User: The target is the polymerase beta nucleotidyltransferase domain-containing protein from Candidatus Nomurabacteria.
Target sequence: MSEELKTIKEKATQVLAKYPVTYAGVFGSFARGEESKESDVDIMIRLVPEHTFSLFDLVGLQSELAENIGRKVDLFTEKGVDKYIRKYVIRDLHPIYSR
Starting nanobody, numbered sequentially: DVQLVESGGGLVQAGGSLRVSCAASGRTDSIYGTGWFRQAPGKEREFVAAINYVLGSTYYADSVKGRFTISRDSAKNTVYLQMNSLKPEDTAVYYCAARTFFSVRLSGKPEYYKYWGQGTQVTVSS

In silico complex, binder last:
């Protein structure tokens, strides 16, 4: 695990622990070690079953993650991952949070 | 499936304006966002702008912020890119592309876009 990915994991955990999230993983360029200074951090989250998470809650979580990590964050939900994007998520998924 | 068709490209003088359109047909209910990319000769395709259909938010490459505006007419299944204050460096083939999944901040990564149009040429003369 790269030094930057370790930092992302630590900072993301501080935020995610406050929310009804059971799992989070990083994928994309950061998971592959191909990131640039301008790269978004792609994070997929899984919510507690039957939980209703508003679009408001998702935007708020994305913003808090980005602020705490100090980078742009793109937030995906497990339910929102379709067959097309799944190949990119599965290929690179690096767990950063589970409970 | 989804088909995307760009239109509105052409020749324009530096400092001028042009609007390109991306009309979608087919299974358009499967689209969660549309992005514009461009490719100049000898260069890699680069992100220009995107609009998130769920959140209504817009995103722009730094090189076009303040000059380009992306918008959507959902009734017509059409996304527009209004390009103002055009520069010779904006000369490229402009492609629209569509995403079939939701994320909060529609990144400009071409591999995340499933459907692509054929492109429309924009040429900015000085």
């Amino acid at each position: 695990m790269s030094e930057e990915l370790k930092t992302i994991k630590e900072k993301a955990t501080q935020v995610l622990a406050k929310y009804p999230v059971t799992y989070a993983g990083v994928f994309g360029s950061f998971a592959r070690g191909e990131e640039s200074k301008e790269s978004d951090v792609d994070i997929m989250i899984r919510l507690v079953p039957e939980h209703t998470f508003s679009l408001f809650d998702l935007v708020g979580l994305q913003s808090e993650l980005a602020e705490n990590i100090g980078r742009k964050v793109d937030l995906f939900t497990e339910k929102g991952v379709d067959k097309y994007i799944r190949k990119y998520v599965i290929r690179d998924l690096h767990p950063i949070y589970s409970r | 499936d989804v088909q995307l068709v760009e239109s509105g490209g052409g020749l324009v003088q530096a400092g001028g304006s042009l609007r390109v359109s991306c009309a979608a047909s087919g299974r358009t209910d499967s689209i969660y966002g549309t992005g514009w990319f461009r490719q100049a000769p000898g260069k890699e395709r680069e992100f220009v702008a995107a609009i998130n259909y769920v959140l209504g938010s817009t995103y722009y490459a730094d090189s076009v912020k303040g000059r380009f505006t992306i918008s959507r007419d959902s009734a017509k299944n059409t996304v527009y890119l209004q390009m103002n204050s055009l520069k010779p460096e904006d000369t490229a083939v402009y492609y629209c592309a569509a995403r079939t999944f939701f994320s909060v901040r529609l990144s400009g990564k071409p591999e995340y876009y499933k459907y692509w149009g054929q492109g429309t040429q924009v040429t900015v003369s000085s």

Model: All structures here, and all gains, losses and neutral effects, are computed rather than measured.

User: What do R99M and F101K do in the nanobody's CDR3?

Model: The pair is computed to be strongly unfavorable, with no reliable binding pose. Binder Arg99 only grazes the target, but Phe101 packs against target Phe76, Asp82 and Ile85. A charged lysine probably suits that largely hydrophobic patch poorly, though either substitution could be responsible.

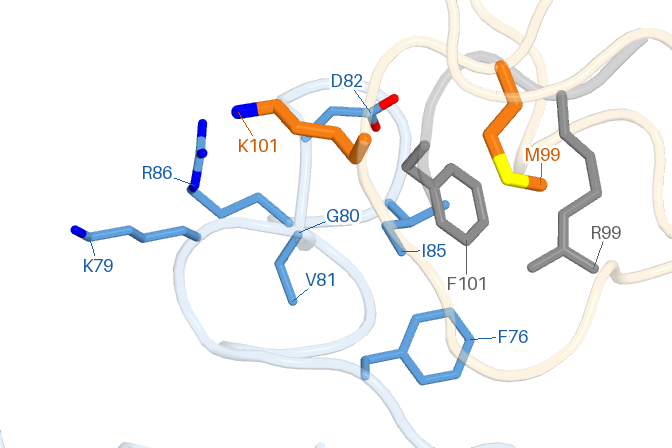
F101K and R99M near target Phe76, Asp82 and Ile85, with old side chains gray, new ones orange and target residues blue. These views use one predicted model apiece and draw its polar contacts as dashes; the discussion ignores those that don't recur across predictions.

User: What about F101Y with K109H?

Model: This mutant comes out behind the starting design in the prediction. Binder Tyr101 keeps the phenylalanine's contacts, and Tyr112 gains packing on target Phe27. However, the mostly neutral His109 loses the lysine's salt bridge to target Asp42, which is the likelier cost.

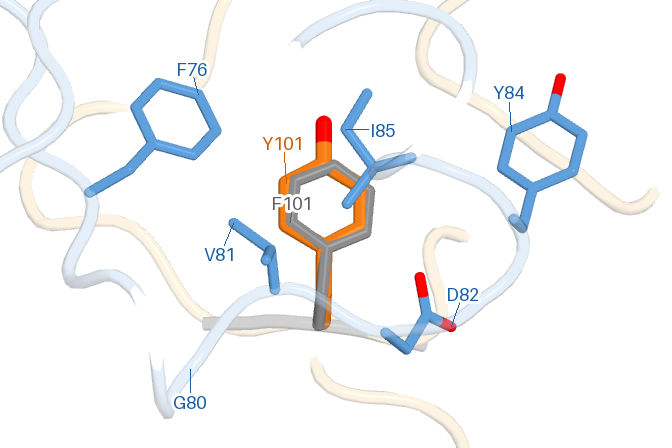
F101Y beside target Phe76, Asp82 and Ile85.

User: And V54P in CDR2 with F101W?

Model: It is expected to be a much weaker binder. Binder Val54 rests on target Leu55, which proline scarcely reaches. Trp101 retains the old ring's partners, so lost CDR2 packing or the extra bulk may be to blame.

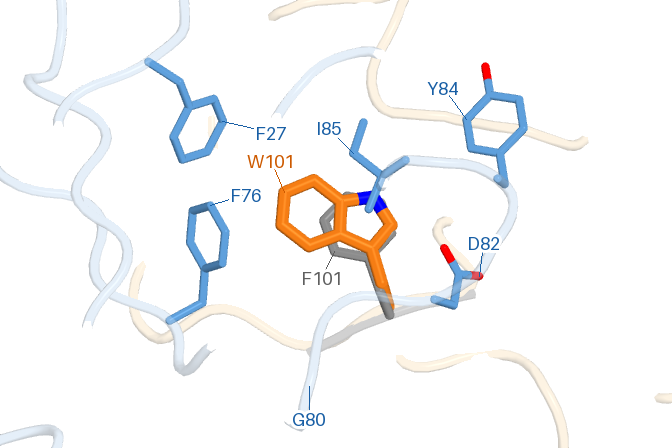
F101W among target Phe76, Asp82 and Ile85.

User: How do S107D and Y112G fare?

Model: They come out far behind in the prediction, without a dependable pose. Glycine removes the side chain with which binder Tyr112 hydrogen-bonds to target Asp42 and packs on Ile85. Position 107, previously in light contact, also brings a negative charge near target Asp40 and Asp74. Both could hurt.

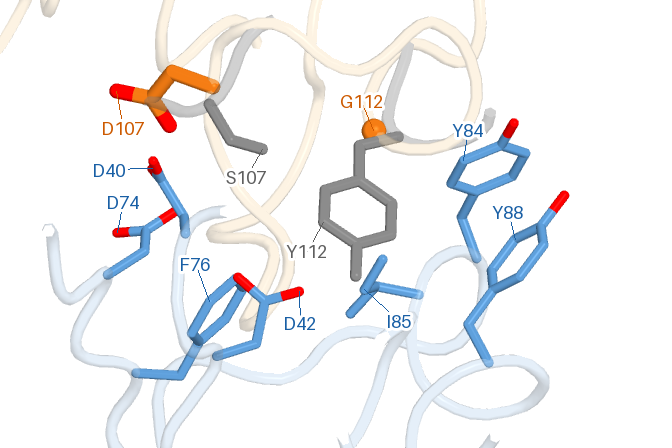
S107D and Y112G overlaid on the earlier pose, near target Asp40, Asp42, Asp74 and Ile85.

User: What happens with F101Y and L106S?

Model: This combination is computed to be favorable and becomes the template. Binder Tyr101 stays on target Phe76 and Ile85 but leaves Asp82, while position 106 gives up a marginal touch on Asp74. Elsewhere, binder Phe102 gains a main-chain hydrogen bond with target Gly80, Arg105 reaches Gln62, and Tyr112 trades packing on Asp42 for Phe27. The loop may settle better, although F101Y also appears in a losing pair and cannot be credited alone.

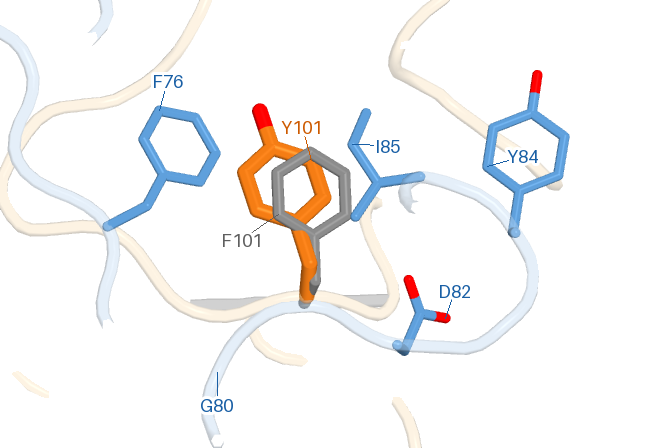
F101Y against target Phe76 and Ile85.

User: On that template, what about R99P and T100S?

Model: A much weaker binder is expected, and its placement is uncertain. Binder Arg99 has no lasting target contact, while Thr100 hydrogen-bonds to target Asp82. Serine keeps a hydroxyl, so I suspect proline distorts the base of CDR3.

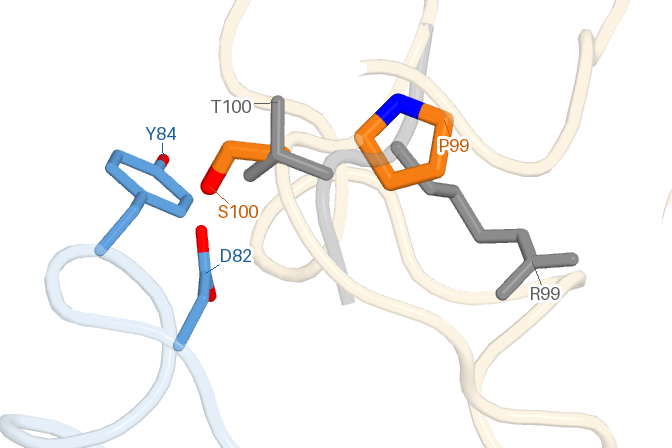
R99P and T100S superimposed on the template pose, near target Asp82 and Tyr84.

User: And K109R with Y113W?

Model: The prediction puts this mutant behind. Binder Arg109 remains positive but loses the salt bridge to target Asp42 and lies near the like-charged Arg32. Trp113 only brushes target Tyr84, losing a backbone hydrogen bond. Charge and aromatic character apparently do not suffice without the right geometry.

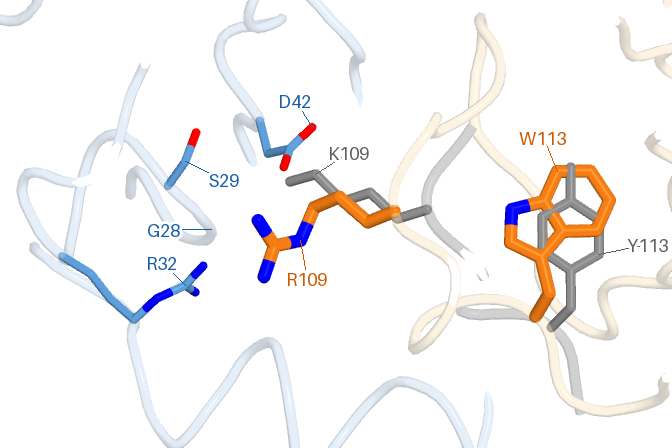
K109R and Y113W, with target Arg32 and Asp42.

User: What do S103G and Y112R give?

Model: They are computed to be highly unfavorable. Binder Arg112 forms salt bridges with target Asp42 and Asp74 but abandons Phe27 and Tyr88. Gly103 loses serine's hydrogen bond to Asp74 and packing on Phe76. The backbone bonds from binder Val104 to target Leu75 and binder Arg105 to target Asp74 also vanish. The new salt bridges seem unable to offset that loosening.

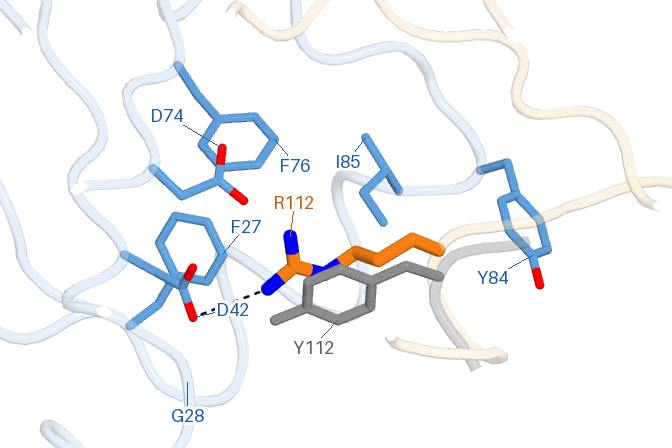
Y112R near target Asp42, Asp74, Phe76 and Ile85.

User: How about F102P with K114R?

Model: This pair falls far behind in the prediction, with no trustworthy pose. In the template, binder Phe102 bonds through its backbone to target Gly80, and Lys114 lies against target Tyr84. Proline could disrupt the loop's shape there, though arginine may contribute.

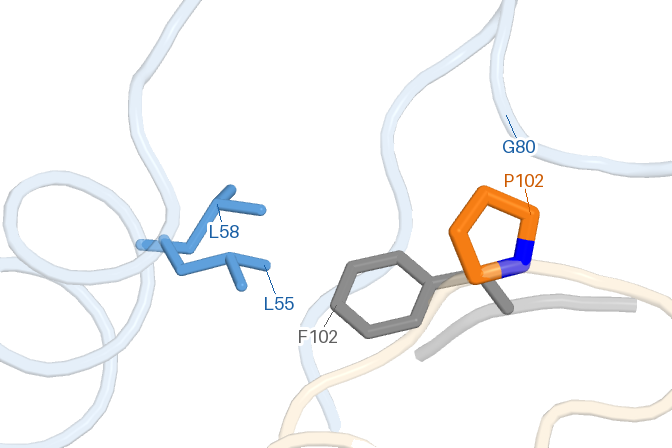
F102P near target Leu55, Leu58 and Gly80.

User: What about F102T and E111M?

Model: Binding is expected to be much weaker, and no clear pose emerges. Binder Glu111 packs on target Tyr88 and makes backbone hydrogen bonds to Tyr84 and Tyr88. Both new residues could in principle keep the old backbone bonds, so the contacts leave this result largely unexplained.

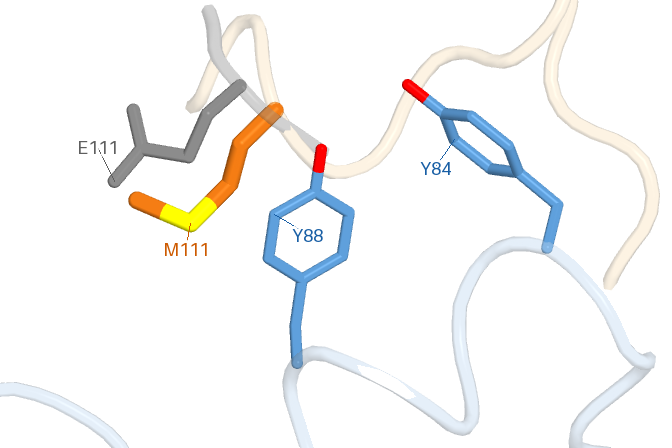
E111M beside target Tyr84 and Tyr88.

User: And Y112I with Y113Q?

Model: The computed effect is very unfavorable, leaving the pose unresolved. Binder Tyr112 packs on target Phe27, Ile85 and Tyr88 while bonding to Asp42, and isoleucine offers neither ring nor hydroxyl. Replacing Tyr113 may also disturb its backbone bond to target Tyr84.

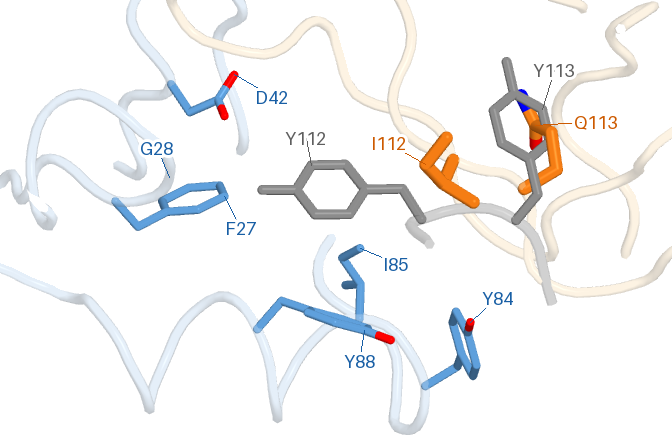
Y112I and Y113Q placed on the template pose, near target Phe27, Asp42, Tyr84 and Tyr88.

User: What follows from L55V in CDR2 and Y101R?

Model: The mutant trails by a wide margin in the prediction and has no credible pose. Valine shortens binder Leu55, which packs on target Leu55 and Val59. Arginine replaces the ring on target Phe76 and Ile85. Both hydrophobic contacts plausibly suffer.

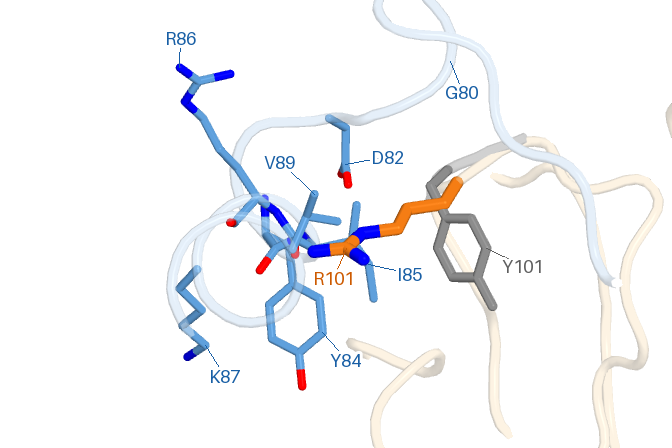
Y101R overlaid on the template pose, near target Asp82, Ile85 and Arg86.

User: What about S103D and Y112H?

Model: Expect a far weaker binder, lacking a well-defined pose. Aspartate puts a negative charge where binder Ser103 bonds to target Asp74, probably causing repulsion. The shorter His112 may also fail to span the tyrosine's contacts.

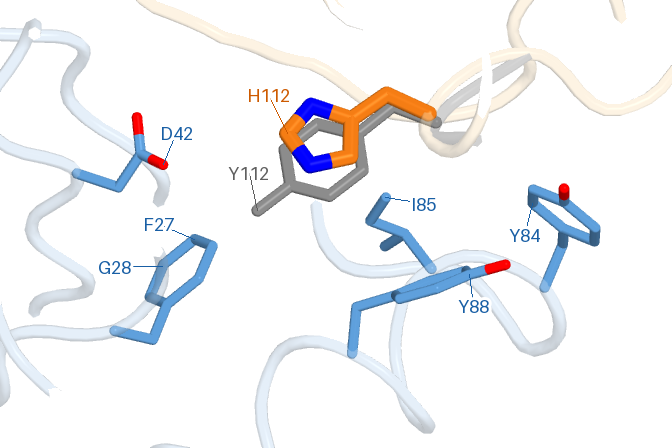
Y112H superimposed on the template pose, among target Phe27, Asp42, Ile85 and Tyr88.

User: How do T100S and R105G compare?

Model: They come out ahead in the prediction, and this mutant becomes the template. Binder Ser100 keeps the hydrogen bond to target Asp82. Gly105 gives up arginine's salt bridge to target Asp40, packing on Gln62 and backbone bond to Asp74, which it now just grazes. Binder Leu55 also loses packing on target Val59, and Val104 on Leu75. These losses do not explain a gain, but removing a positive charge beside target Lys72, or freeing the backbone, might.

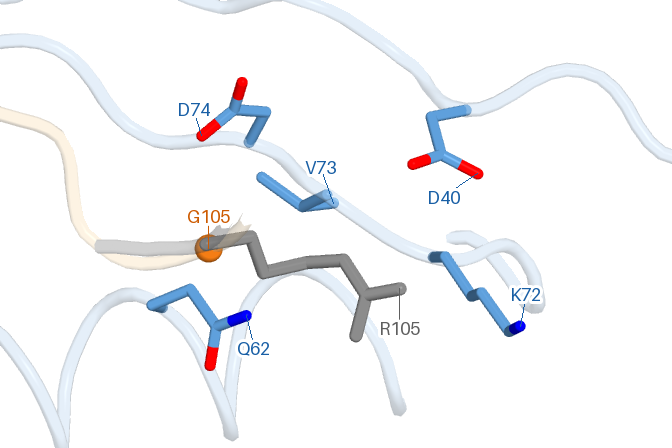
R105G near target Asp40, Gln62, Lys72 and Asp74.

User: From there, what do F102W and K109Y do?

Model: They are computed to be strongly unfavorable, with no settled pose. Tyrosine cannot reproduce the salt bridge from binder Lys109 to target Asp42, and tryptophan may not fit where Phe102 bonds to target Gly80.

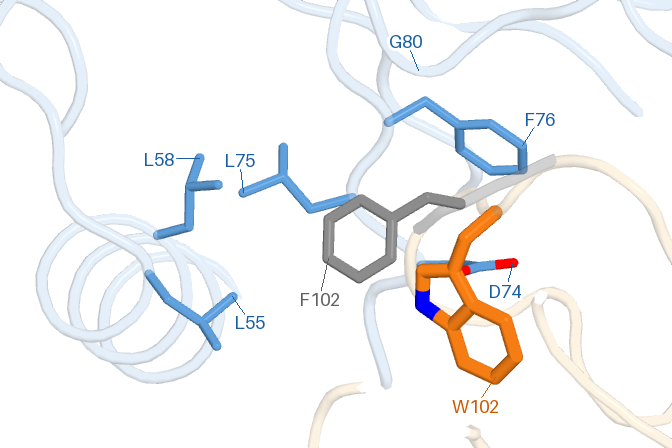
F102W laid onto the template pose, near target Leu55, Leu58 and Gly80.

User: And Y101L with K114F?

Model: This mutant is expected to bind much more weakly and cannot be placed reliably. Leucine is hydrophobic but lacks the flat ring that binder Tyr101 lays on target Phe76 and Ile85. Phenylalanine also replaces the flexible, charged Lys114 against target Tyr84, so the cause is ambiguous.

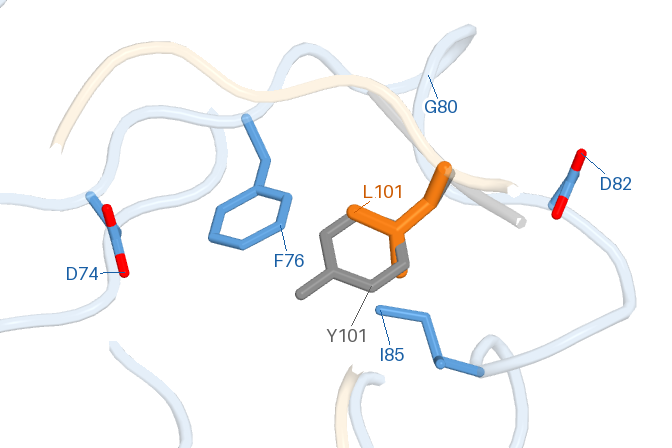
Y101L beside target Phe76 and Ile85.

User: What about S100T and S106V?

Model: The computed effect is roughly neutral, so the template stays. Binder Thr100 bonds to target Asp82 as serine does, and Val106, like Ser106, only skims Asp40 and Asp74. Binder Leu55 regains target Val59. The tolerance at 100 suggests that R105G drives the earlier gain and R99P the earlier loss, though neither appears alone.

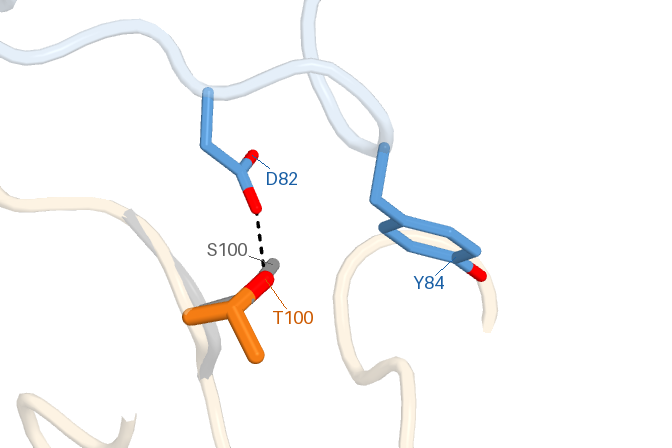
S100T near target Asp82 and Tyr84.

User: How do V104M and S107M fare?

Model: They land far behind in the prediction, with no convincing pose. Binder Val104 nestles against target Leu58, Val59 and Gln62 while pairing backbones with Leu75. The longer methionine may overfill that site. Binder Ser107 hardly contacts target Asp74, but added bulk there could also interfere.

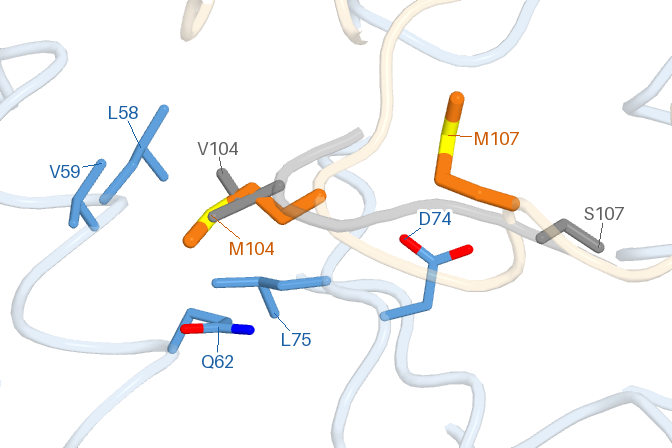
V104M and S107M overlaid on the template pose, near target Leu58, Val59, Gln62 and Asp74.

User: Which design is best overall, and what does this target want?

Model: The best carries T100S, F101Y, R105G and L106S. It is expected to bind more strongly than the start, and its interface is predicted with confidence.
Final sequence: DVQLVESGGGLVQAGGSLRVSCAASGRTDSIYGTGWFRQAPGKEREFVAAINYVLGSTYYADSVKGRFTISRDSAKNTVYLQMNSLKPEDTAVYYCAARSYFSVGSSGKPEYYKYWGQGTQVTVSS

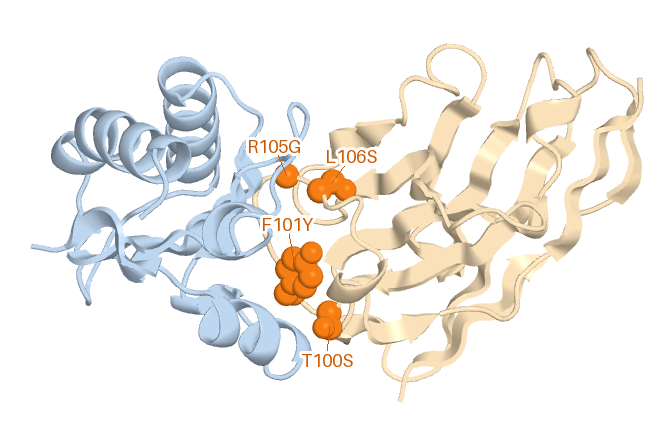
The final complex, with the target pale blue, the binder pale orange and side chains that differ from the start as orange spheres.

Because the substitutions come in pairs, preferences at single positions are inferences. The predictions favor an interface carried by CDR3, with CDR2 Val54 and Leu55 resting on target Leu55. They favor binder tyrosine or phenylalanine at 101 against target Phe76 and Ile85, and a compact valine at 104 against Leu58 and Val59. Binder Tyr112 suits target Phe27, Ile85 and Tyr88 while bonding to Asp42.

For the target's aspartates, they favor binder serine or threonine at 100 for Asp82, serine at 103 for Asp74, and lysine at 109 for Asp42. They also favor keeping the binder's backbone bonds from Phe102 to Gly80, Val104 to Leu75, and Glu111 and Tyr113 to Tyr84, along with Lys114 against Tyr84. Glycine appears to suit binder position 105, and 106 is comparatively tolerant.

The predictions argue against prolines in these loops, positive charge at 101, negative charge facing the aspartates, extra bulk at 102 or 104, and replacing Lys109 or Tyr112.